# Fitting a nanobody to a plasmid stabilization protein

An exposed strand needs partners for its backbone hydrogen bonds, while the nonpolar side chains around it need shelter from water. A binder had to meet both demands at this site on a plasmid stabilization protein from Verrucomicrobiaceae, where strands met helices and a short loop.

Target sequence, possibly a single domain: MLPAVFHQEAIQELEEAVVWYAERSPRVAARFQEAIEAGVRSAQEHPERHAFLRQTGKRAVRLDRYPYLIVYEQHPGHIWINAIAHEKRHPDYWLGREL

Starting nanobody: QVQLQESGGGLVQAGGSLRLSCAASGSNISNSLMGWYRQAPGKEREQVAGIYDGDSTSYADSVKGRFTISRDNDTVYLQMNSLKPEDTAVYYCAAYVQPPGSSFLTVEYWGQGTQVTVSS

A model of the two together, with the target as the first chain:
Amino acid sequence: MLPAVFHQEAIQELEEAVVWYAERSPRVAARFQEAIEAGVRSAQEHPERHAFLRQTGKRAVRLDRYPYLIVYEQHPGHIWINAIAHEKRHPDYWLGREL
Amino acid sequence: QVQLQESGGGLVQAGGSLRLSCAASGSNISNSLMGWYRQAPGKEREQVAGIYDGDSTSYADSVKGRFTISRDNDTVYLQMNSLKPEDTAVYYCAAYVQPPGSSFLTVEYWGQGTQVTVSS
């Protein structure tokens, strides 16, 4: 299982989403965080399983109960989490998140 | 807070060898992905090699068989053999760390870089 490394802006997106949910319901925020962890774990275990996101060259895990995508790519020895992106946002803003 | 300090760069003739060191200080860096990255003038920074949890190593295709990454406690080494002029770059040490309470590597640290120049 490859380690998962987050781009610093992806971390900020995750934290902002968790805070947003927690301000409404701490229980929903906990479930959202669990869904993110499960989605990232799925990418770690089977990096090739998830479909490419349009013509971006990156793959995405779609969360079932939340309007978020986990955008990632595989690097030598790890997976790189580019974004925790709301599915209504256009992908242009995270396309340059490399390393 | 973690500080990374590279050493071992310099000038070497093609076919020669260098050993880079990266010393980590400040905080515990257990459960980390440490690695070497390089950037040549006019090019983007690229991953060279990584080591996770002391035993899982990875390499860029361009350096496989020539470079070896290893780790001894808080120091990471890059042994560079059979050096080529195209290996000329500033080499950076980086660490991605799993903070307490997190399941993932979410905190990154970078060294200041060390110049490697390979003359033909």
């Amino acid at each position: 299982m490859l380690p998962a490394v987050f781009h610093q802006e992806a971390i900020q997106e995750l934290e902002e989403a968790v805070v947003w949910y927690a301000e409404r319901s701490p229980r929903v925020a906990a479930r959202f965080q669990e869904a993110i962890e499960a989605g990232v774990r799925s990418a770690q275990e089977h990096p090739e399983r998830h479909a490419f996101l349009r013509q971006t060259g990156k793959r995405a895990v779609r969360l079932d109960r939340y309007p978020y995508l986990i955008v990632y790519e595989q690097h030598p020895g790890h997976i790189w989490i580019n974004a925790i992106a709301h599915e209504k946002r256009h992908p242009d803003y995270w396309l340059g998140r490399e390393l | 807070q973690v500080q990374l300090q590279e050493s071992g760069g310099g000038l070497v003739q093609a076919g020669g060898s260098l050993r880079l060191s990266c010393a980590a200080s400040g905080s515990n860096i257990s459960n980390s992905l440490m690695g070497w990255y390089r950037q040549a003038p006019g090019k983007e920074r690229e991953q060279v090699a990584g080591i996770y949890d002391g035993d899982s190593t990875s390499y860029a295709d361009s350096v496989k068989g020539r470079f070896t990454i290893s780790r001894d406690n808080d120091t990471v080494y890059l042994q560079m053999n059979s050096l080529k002029p195209e290996d000329t770059a500033v080499y950076y040490c980086a660490a991605y760390v799993q903070p307490p309470g997190s399941s993932f590597l979410t905190v990154e640290y970078w060294g200041q870089g060390t110049q490697v120049t390979v003359s033909s």

The structures were computed, as was every verdict on whether binding improved, worsened or held; nothing was measured. Numbering runs sequentially along each chain, without an antibody scheme.

In the starting model, the nanobody's third binding loop, CDR3, lay along the target's first strand, while CDR2 and framework Gln47 met the target's Pro76 loop. Each design changed nanobody residues in the parent sequence, the best found up to that point, and was compared with it.

## 1. Positions 105 and 106

Changing leucine 105 to tyrosine and threonine 106 to serine sharply decreased predicted affinity. In CDR3, Leu105 had formed backbone hydrogen bonds with target Ala4 and Phe6 and touched Val5, while Thr106 had rested against target Phe6 and Ile11. Added bulk or the lost methyl group may have disturbed this fit, but the variant could not be placed reliably.

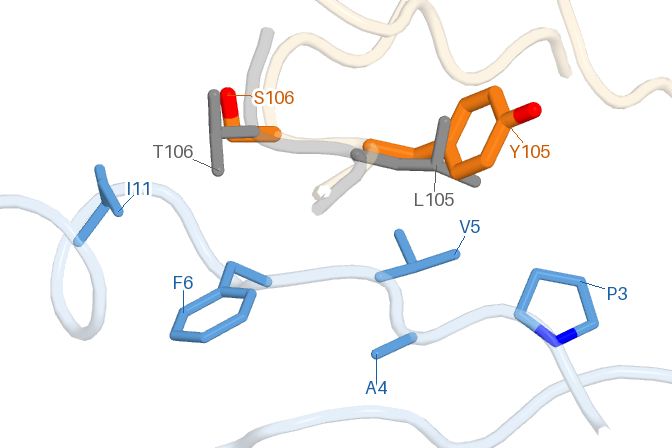
Leucine 105 to tyrosine and threonine 106 to serine near target Val5, Phe6 and Ile11, with old side chains gray, new ones orange and target residues blue. Here and below, any dashes link polar atoms that lie close in one sampled model; only those that persist from model to model count as bonds in the text.

## 2. Positions 28 and 104

With asparagine 28 changed to serine and phenylalanine 104 to tryptophan, the design outperformed its parent in silico. Position 28, in CDR1, made no lasting target contact either way. In CDR3, Trp104 kept phenylalanine's contacts with target Phe6, Glu37 and Val40 and also reached Leu14. The larger ring plausibly filled this mostly nonpolar pocket better, although it was not tested alone. Both changes entered the parent sequence.

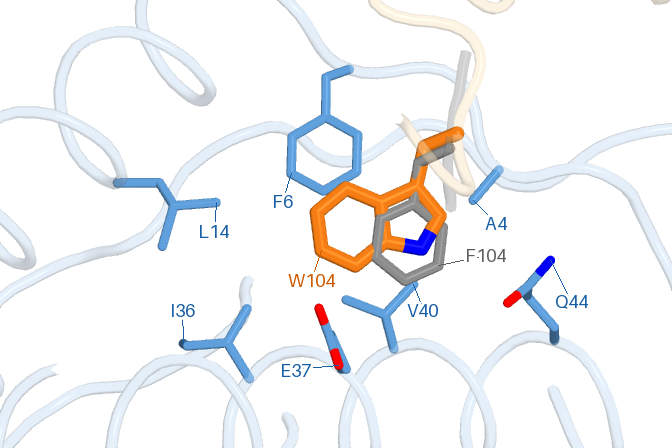
Phenylalanine 104 to tryptophan among target Phe6, Leu14, Glu37 and Val40.

## 3. Positions 59 and 105

Tyrosine 59 to asparagine, with leucine 105 to tyrosine, made binding far less likely by the model. Tyr59, in CDR2, had only grazed target Pro76, whereas Leu105 had paired with the target strand. No dependable arrangement emerged, but the resemblance to design 1 cast suspicion on Tyr105.

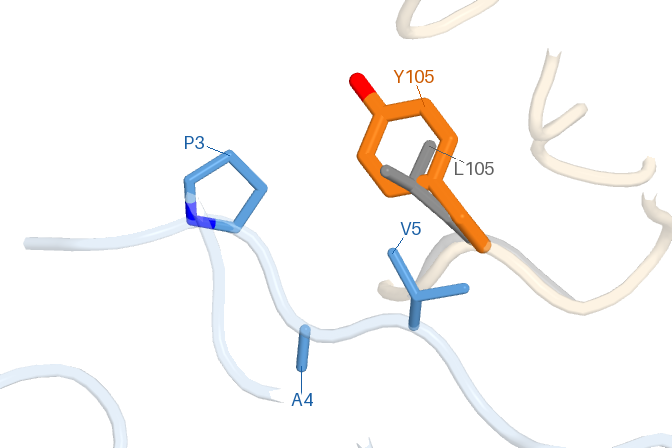
Leucine 105 to tyrosine beside target Pro3, Ala4 and Val5.

## 4. Positions 52 and 58

Predicted affinity fell steeply after two CDR2 changes, tyrosine 52 to phenylalanine and serine 58 to lysine. Tyr52 had touched target Pro3, and Ser58 had sat against target Pro76, hydrogen bonding to its backbone. A long, charged lysine may have suited that close approach poorly, though the modelled complex was too uncertain to tell.

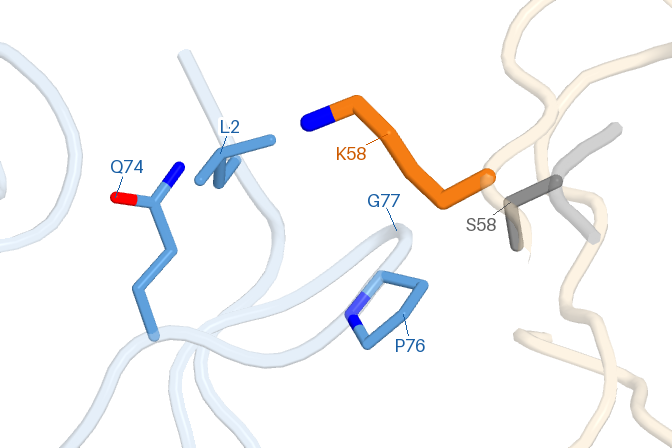
Serine 58 to lysine near target Gln74, Pro76 and Gly77.

## 5. Positions 58 and 96

The design carrying serine 58 to tyrosine and tyrosine 96 to lysine underperformed badly in silico. Tyr58 touched target Pro76 and Gly77 but lacked serine's hydrogen bond. In CDR3, Lys96 still met target Val5 but lost the contact with Trp80. Placing a charge beside these nonpolar residues may have been costly.

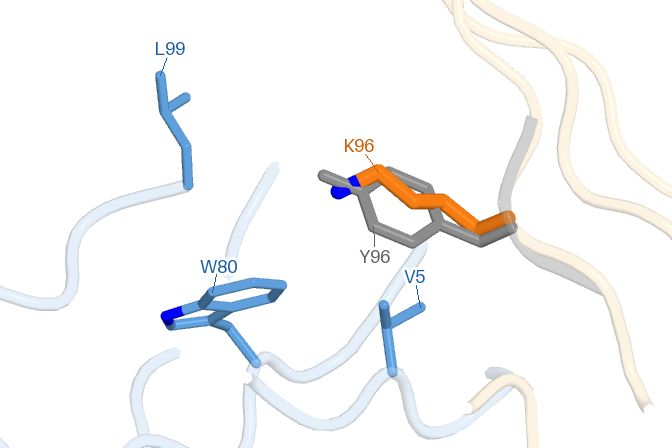
Tyrosine 96 to lysine near target Val5, Trp80 and Leu99.

## 6. Positions 33 and 52

Leucine 33 to arginine and tyrosine 52 to phenylalanine together caused a large decrease in predicted affinity. Leu33, in CDR1, had leaned against target His78, near Tyr52's contact with target Pro3. The changes added a charge and removed a hydroxyl, but without a trustworthy structure their effects could not be separated.

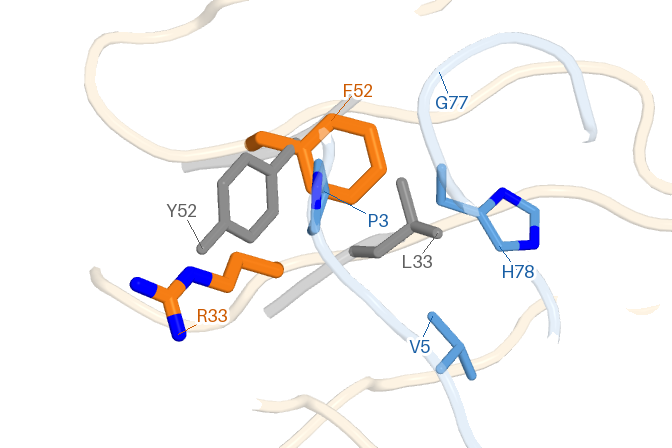
Tyrosine 52 to phenylalanine and leucine 33 to arginine near target Pro3 and His78.

## 7. Positions 104 and 105

After tryptophan 104 was changed to leucine and leucine 105 to alanine, the nanobody was much less likely to bind, by the model. The smaller side chains offered less nonpolar surface to the target's Phe6 pocket and Val5, respectively. This could explain why the model found no convincing placement.

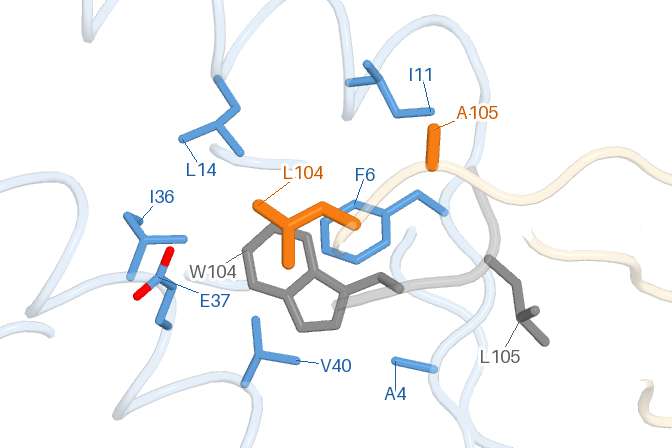
Tryptophan 104 to leucine and leucine 105 to alanine near target Phe6, Leu14 and Val40.

## 8. Positions 52 and 105

Combining tyrosine 52 to leucine with leucine 105 to valine greatly lowered predicted affinity and left the binding geometry unresolved. The original residues had touched target Pro3 and Val5, respectively. Both replacements were nonpolar, and valine generally suits strands, so side-chain shape or reach may have mattered here.

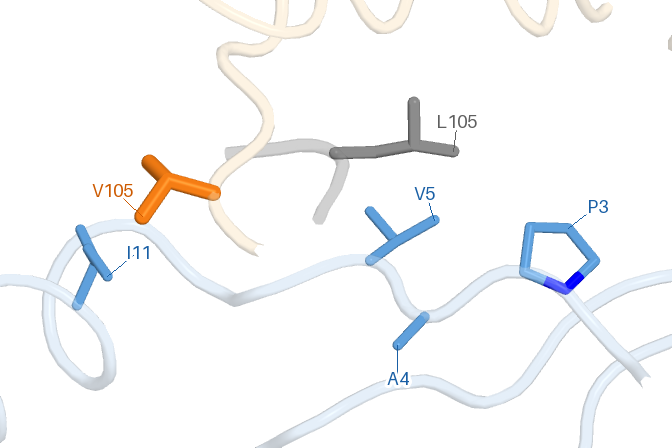
Leucine 105 to valine, laid onto the earlier design's pose beside target Pro3, Ala4 and Val5.

## 9. Positions 58 and 59

Serine 58 to tyrosine, paired with tyrosine 59 to histidine, underperformed by a wide margin in silico. Tyr58 again traded a hydrogen bond for contact with target Gly77, and His59 lost the faint touch on target Pro76. Nanobody Tyr96 picked up target Leu99. As in design 5, a bulky residue at 58 may have fitted the loop poorly despite touching more of it.

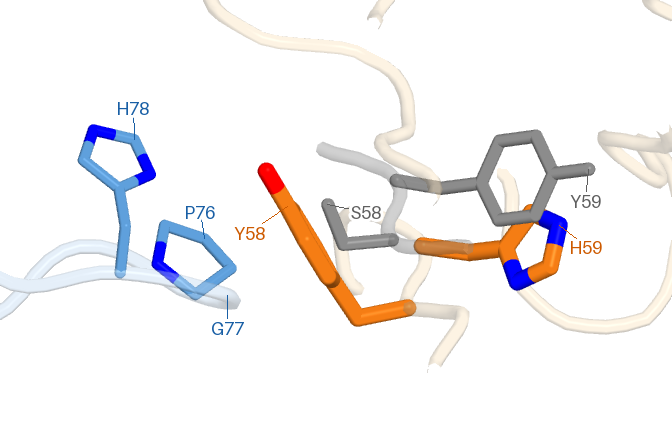
Serine 58 to tyrosine and tyrosine 59 to histidine by target Pro76, Gly77 and His78.

## 10. Positions 33 and 105

The model rated binding far less likely with leucine 33 changed to phenylalanine and leucine 105 to proline. No reliable complex showed what became of the contact with target His78. Proline, however, lacks a backbone NH, so it could not have fully reproduced Leu105's pairing with target Ala4 and Phe6.

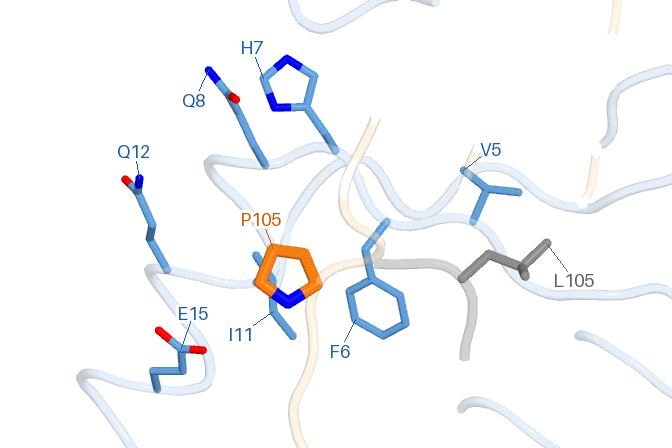
Leucine 105 to proline, laid onto the earlier design's pose with target Val5, Phe6 and Ile11.

## 11. Positions 58 and 99

Changing serine 58 to alanine and proline 99 to isoleucine increased predicted affinity. Ala58 stayed against target Pro76 without serine's hydrogen bond. In CDR3, Pro99 had made no persistent contact, whereas Ile99 met target Phe6 and Ile11, a nonpolar patch well matched to its side chain.

Nanobody Tyr52 now hydrogen bonded to target His78 and the Pro76 backbone, and touched Gly77. Meanwhile, nanobody Leu33, Tyr96 and Thr106 lost their packing against target His78, Trp80 and Phe6, respectively. The gain could not be assigned to either change alone, and both joined the parent sequence.

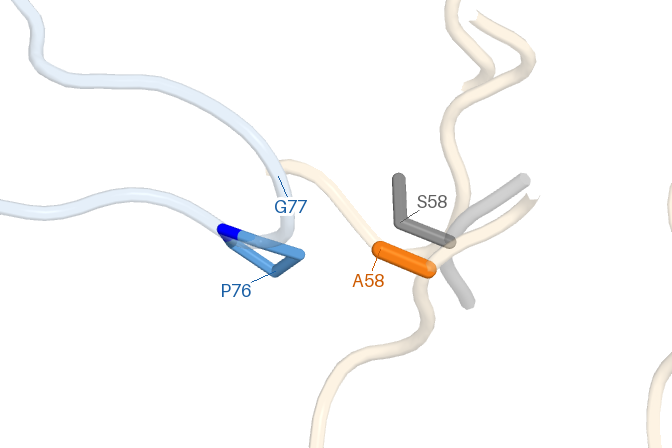
Serine 58 to alanine beside target Pro76 and Gly77.

## 12. Positions 99 and 107

Isoleucine 99 to tryptophan and valine 107 to serine produced a design that greatly underperformed in silico. Tryptophan may have been too large for Ile99's place against target Phe6 and Ile11. Val107, also in CDR3, had made a backbone hydrogen bond to target Gln8, which serine could in principle retain. The predicted structure was too doubtful to check either idea.

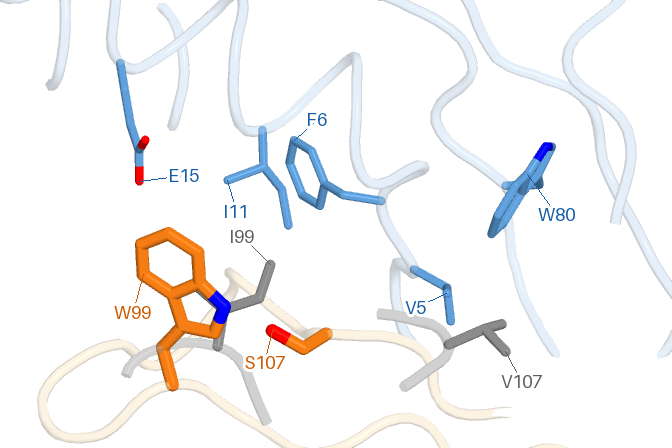
Isoleucine 99 to tryptophan and valine 107 to serine near target Phe6, Ile11 and Glu15.

## 13. Positions 52 and 105

Predicted affinity dropped heavily with tyrosine 52 to leucine and leucine 105 to proline. Leucine had no hydroxyl for the target's Pro76 loop, and proline had no NH for the target strand. Both anchors were probably compromised, although the model settled on no credible arrangement.

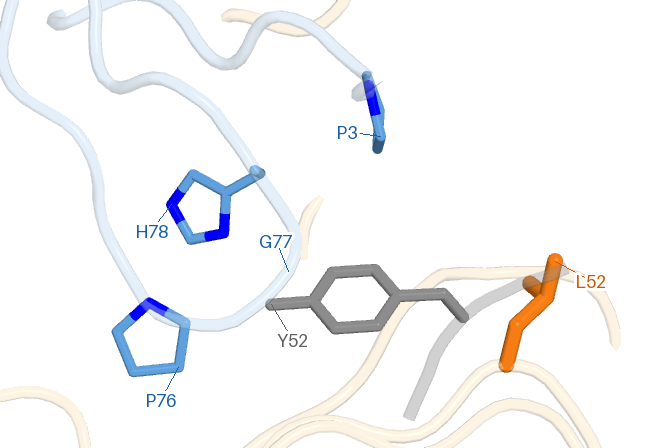
Tyrosine 52 to leucine, laid onto the earlier design's pose near target Pro76, Gly77 and His78.

## 14. Positions 52 and 106

Tyrosine 52 to leucine, this time with threonine 106 to tyrosine, left binding much less likely by the model. Leu52 kept only the contact with target Gly77. Tyr106 still touched target Ile11 but lost the hydrogen bond that threonine made to the target's Phe6 backbone. Nanobody Gln47 and Ala58 also lost their hydrogen bond and packing, respectively, at target Pro76, and Val107 its bond to target Gln8, suggesting a wider loosening.

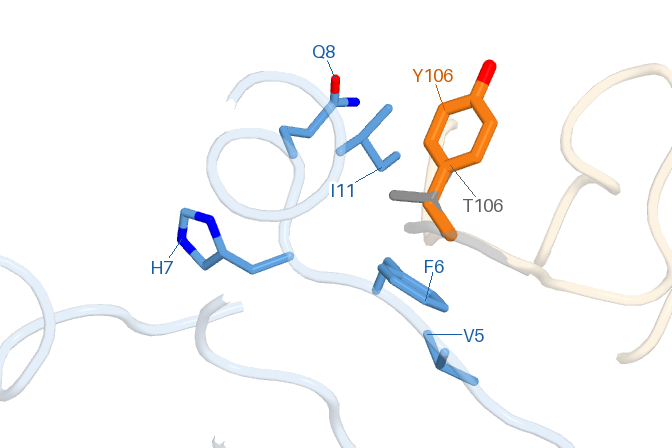
Threonine 106 to tyrosine alongside target Phe6, Gln8 and Ile11.

## 15. Positions 52 and 107

A large decrease in predicted affinity followed tyrosine 52 to aspartate and valine 107 to glycine. Asp52, polar but short, held none of tyrosine's contacts. Gly107 merely brushed target Phe6 and Gln8, perhaps because it made the loop more flexible. Nanobody Ile99 left target Phe6 and Thr106 left target Ile11. Contacts gained by nanobody Leu33 with target His78 and Tyr96 with target Leu99 did not compensate.

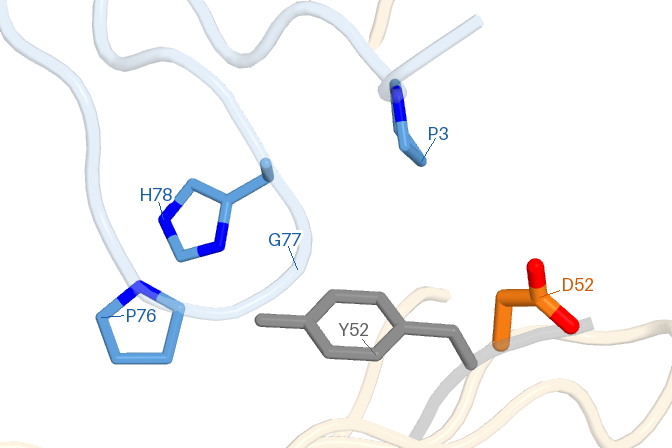
Tyrosine 52 to aspartate near target Pro76, Gly77 and His78.

## 16. Positions 52 and 105

With tyrosine 52 changed to aspartate and leucine 105 to phenylalanine, the design fell far short of its parent in silico. Phe105 preserved the strand pairing and the contact with target Val5, and both it and nanobody Leu33 reached target Pro3. Asp52 again lost hold of the target loop, and nanobody Ile99 lost target Phe6. Aspartate was thus the likelier cause, though phenylalanine was not tested alone.

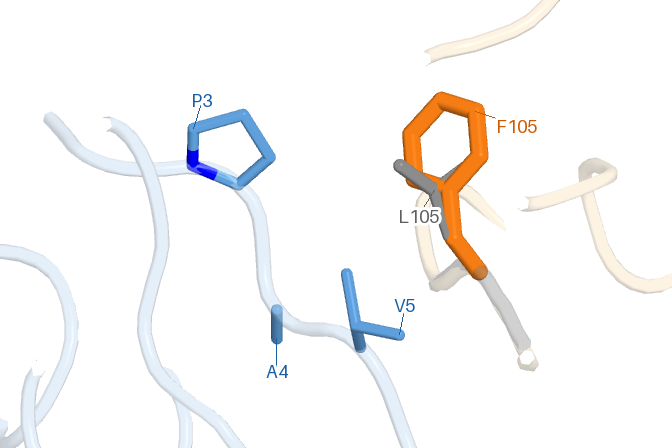
Leucine 105 to phenylalanine beside target Pro3, Ala4 and Val5.

## The resulting nanobody

Design 11 was the best overall, carrying Ser28, Ala58, Ile99 and Trp104. Its interface was modelled with confidence, and its predicted affinity was far above that of the starting nanobody.

Final sequence: QVQLQESGGGLVQAGGSLRLSCAASGSSISNSLMGWYRQAPGKEREQVAGIYDGDSTAYADSVKGRFTISRDNDTVYLQMNSLKPEDTAVYYCAAYVQIPGSSWLTVEYWGQGTQVTVSS

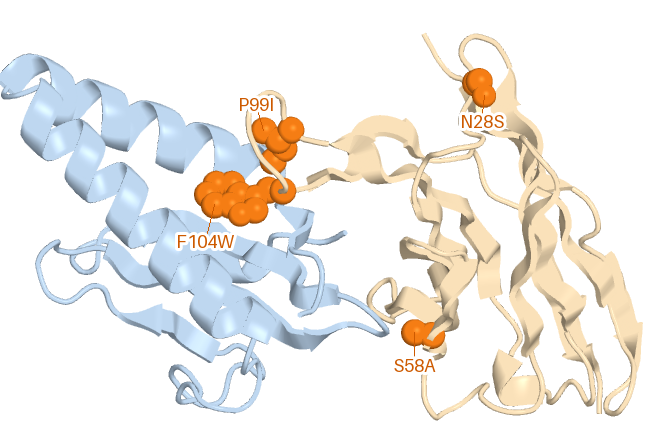
The whole final complex, with the target pale blue, the nanobody pale orange and side chains that differed from the start as orange spheres.

## What the predictions favored

The predictions favored a CDR3 that paired with the target strand and covered the neighboring nonpolar surface. That meant a large aromatic, Trp104, against target Phe6, Leu14, Glu37 and Val40, and a medium-sized aliphatic, Ile99, against target Phe6 and Ile11. Nanobody Leu105, Thr106 and Val107 supplied hydrogen bonds along target Ala4, Phe6 and Gln8, while Tyr96 covered target Val5.

At the target's Pro76 loop, the model preferred tyrosine's reach and hydroxyl at nanobody position 52 and a small residue at 58, supported by Gln47. Framework Tyr37, Arg45 and Trp110 gathered around target Leu99, but were never varied.

The choices to avoid, by these predictions, were replacing Tyr52, adding bulk at 58, putting a charge at 96, shrinking 104, using tryptophan at 99 and disturbing residues 105 to 107, particularly with proline at 105. Because every design carried two changes, these preferences remained inferences, best supported where a pattern recurred.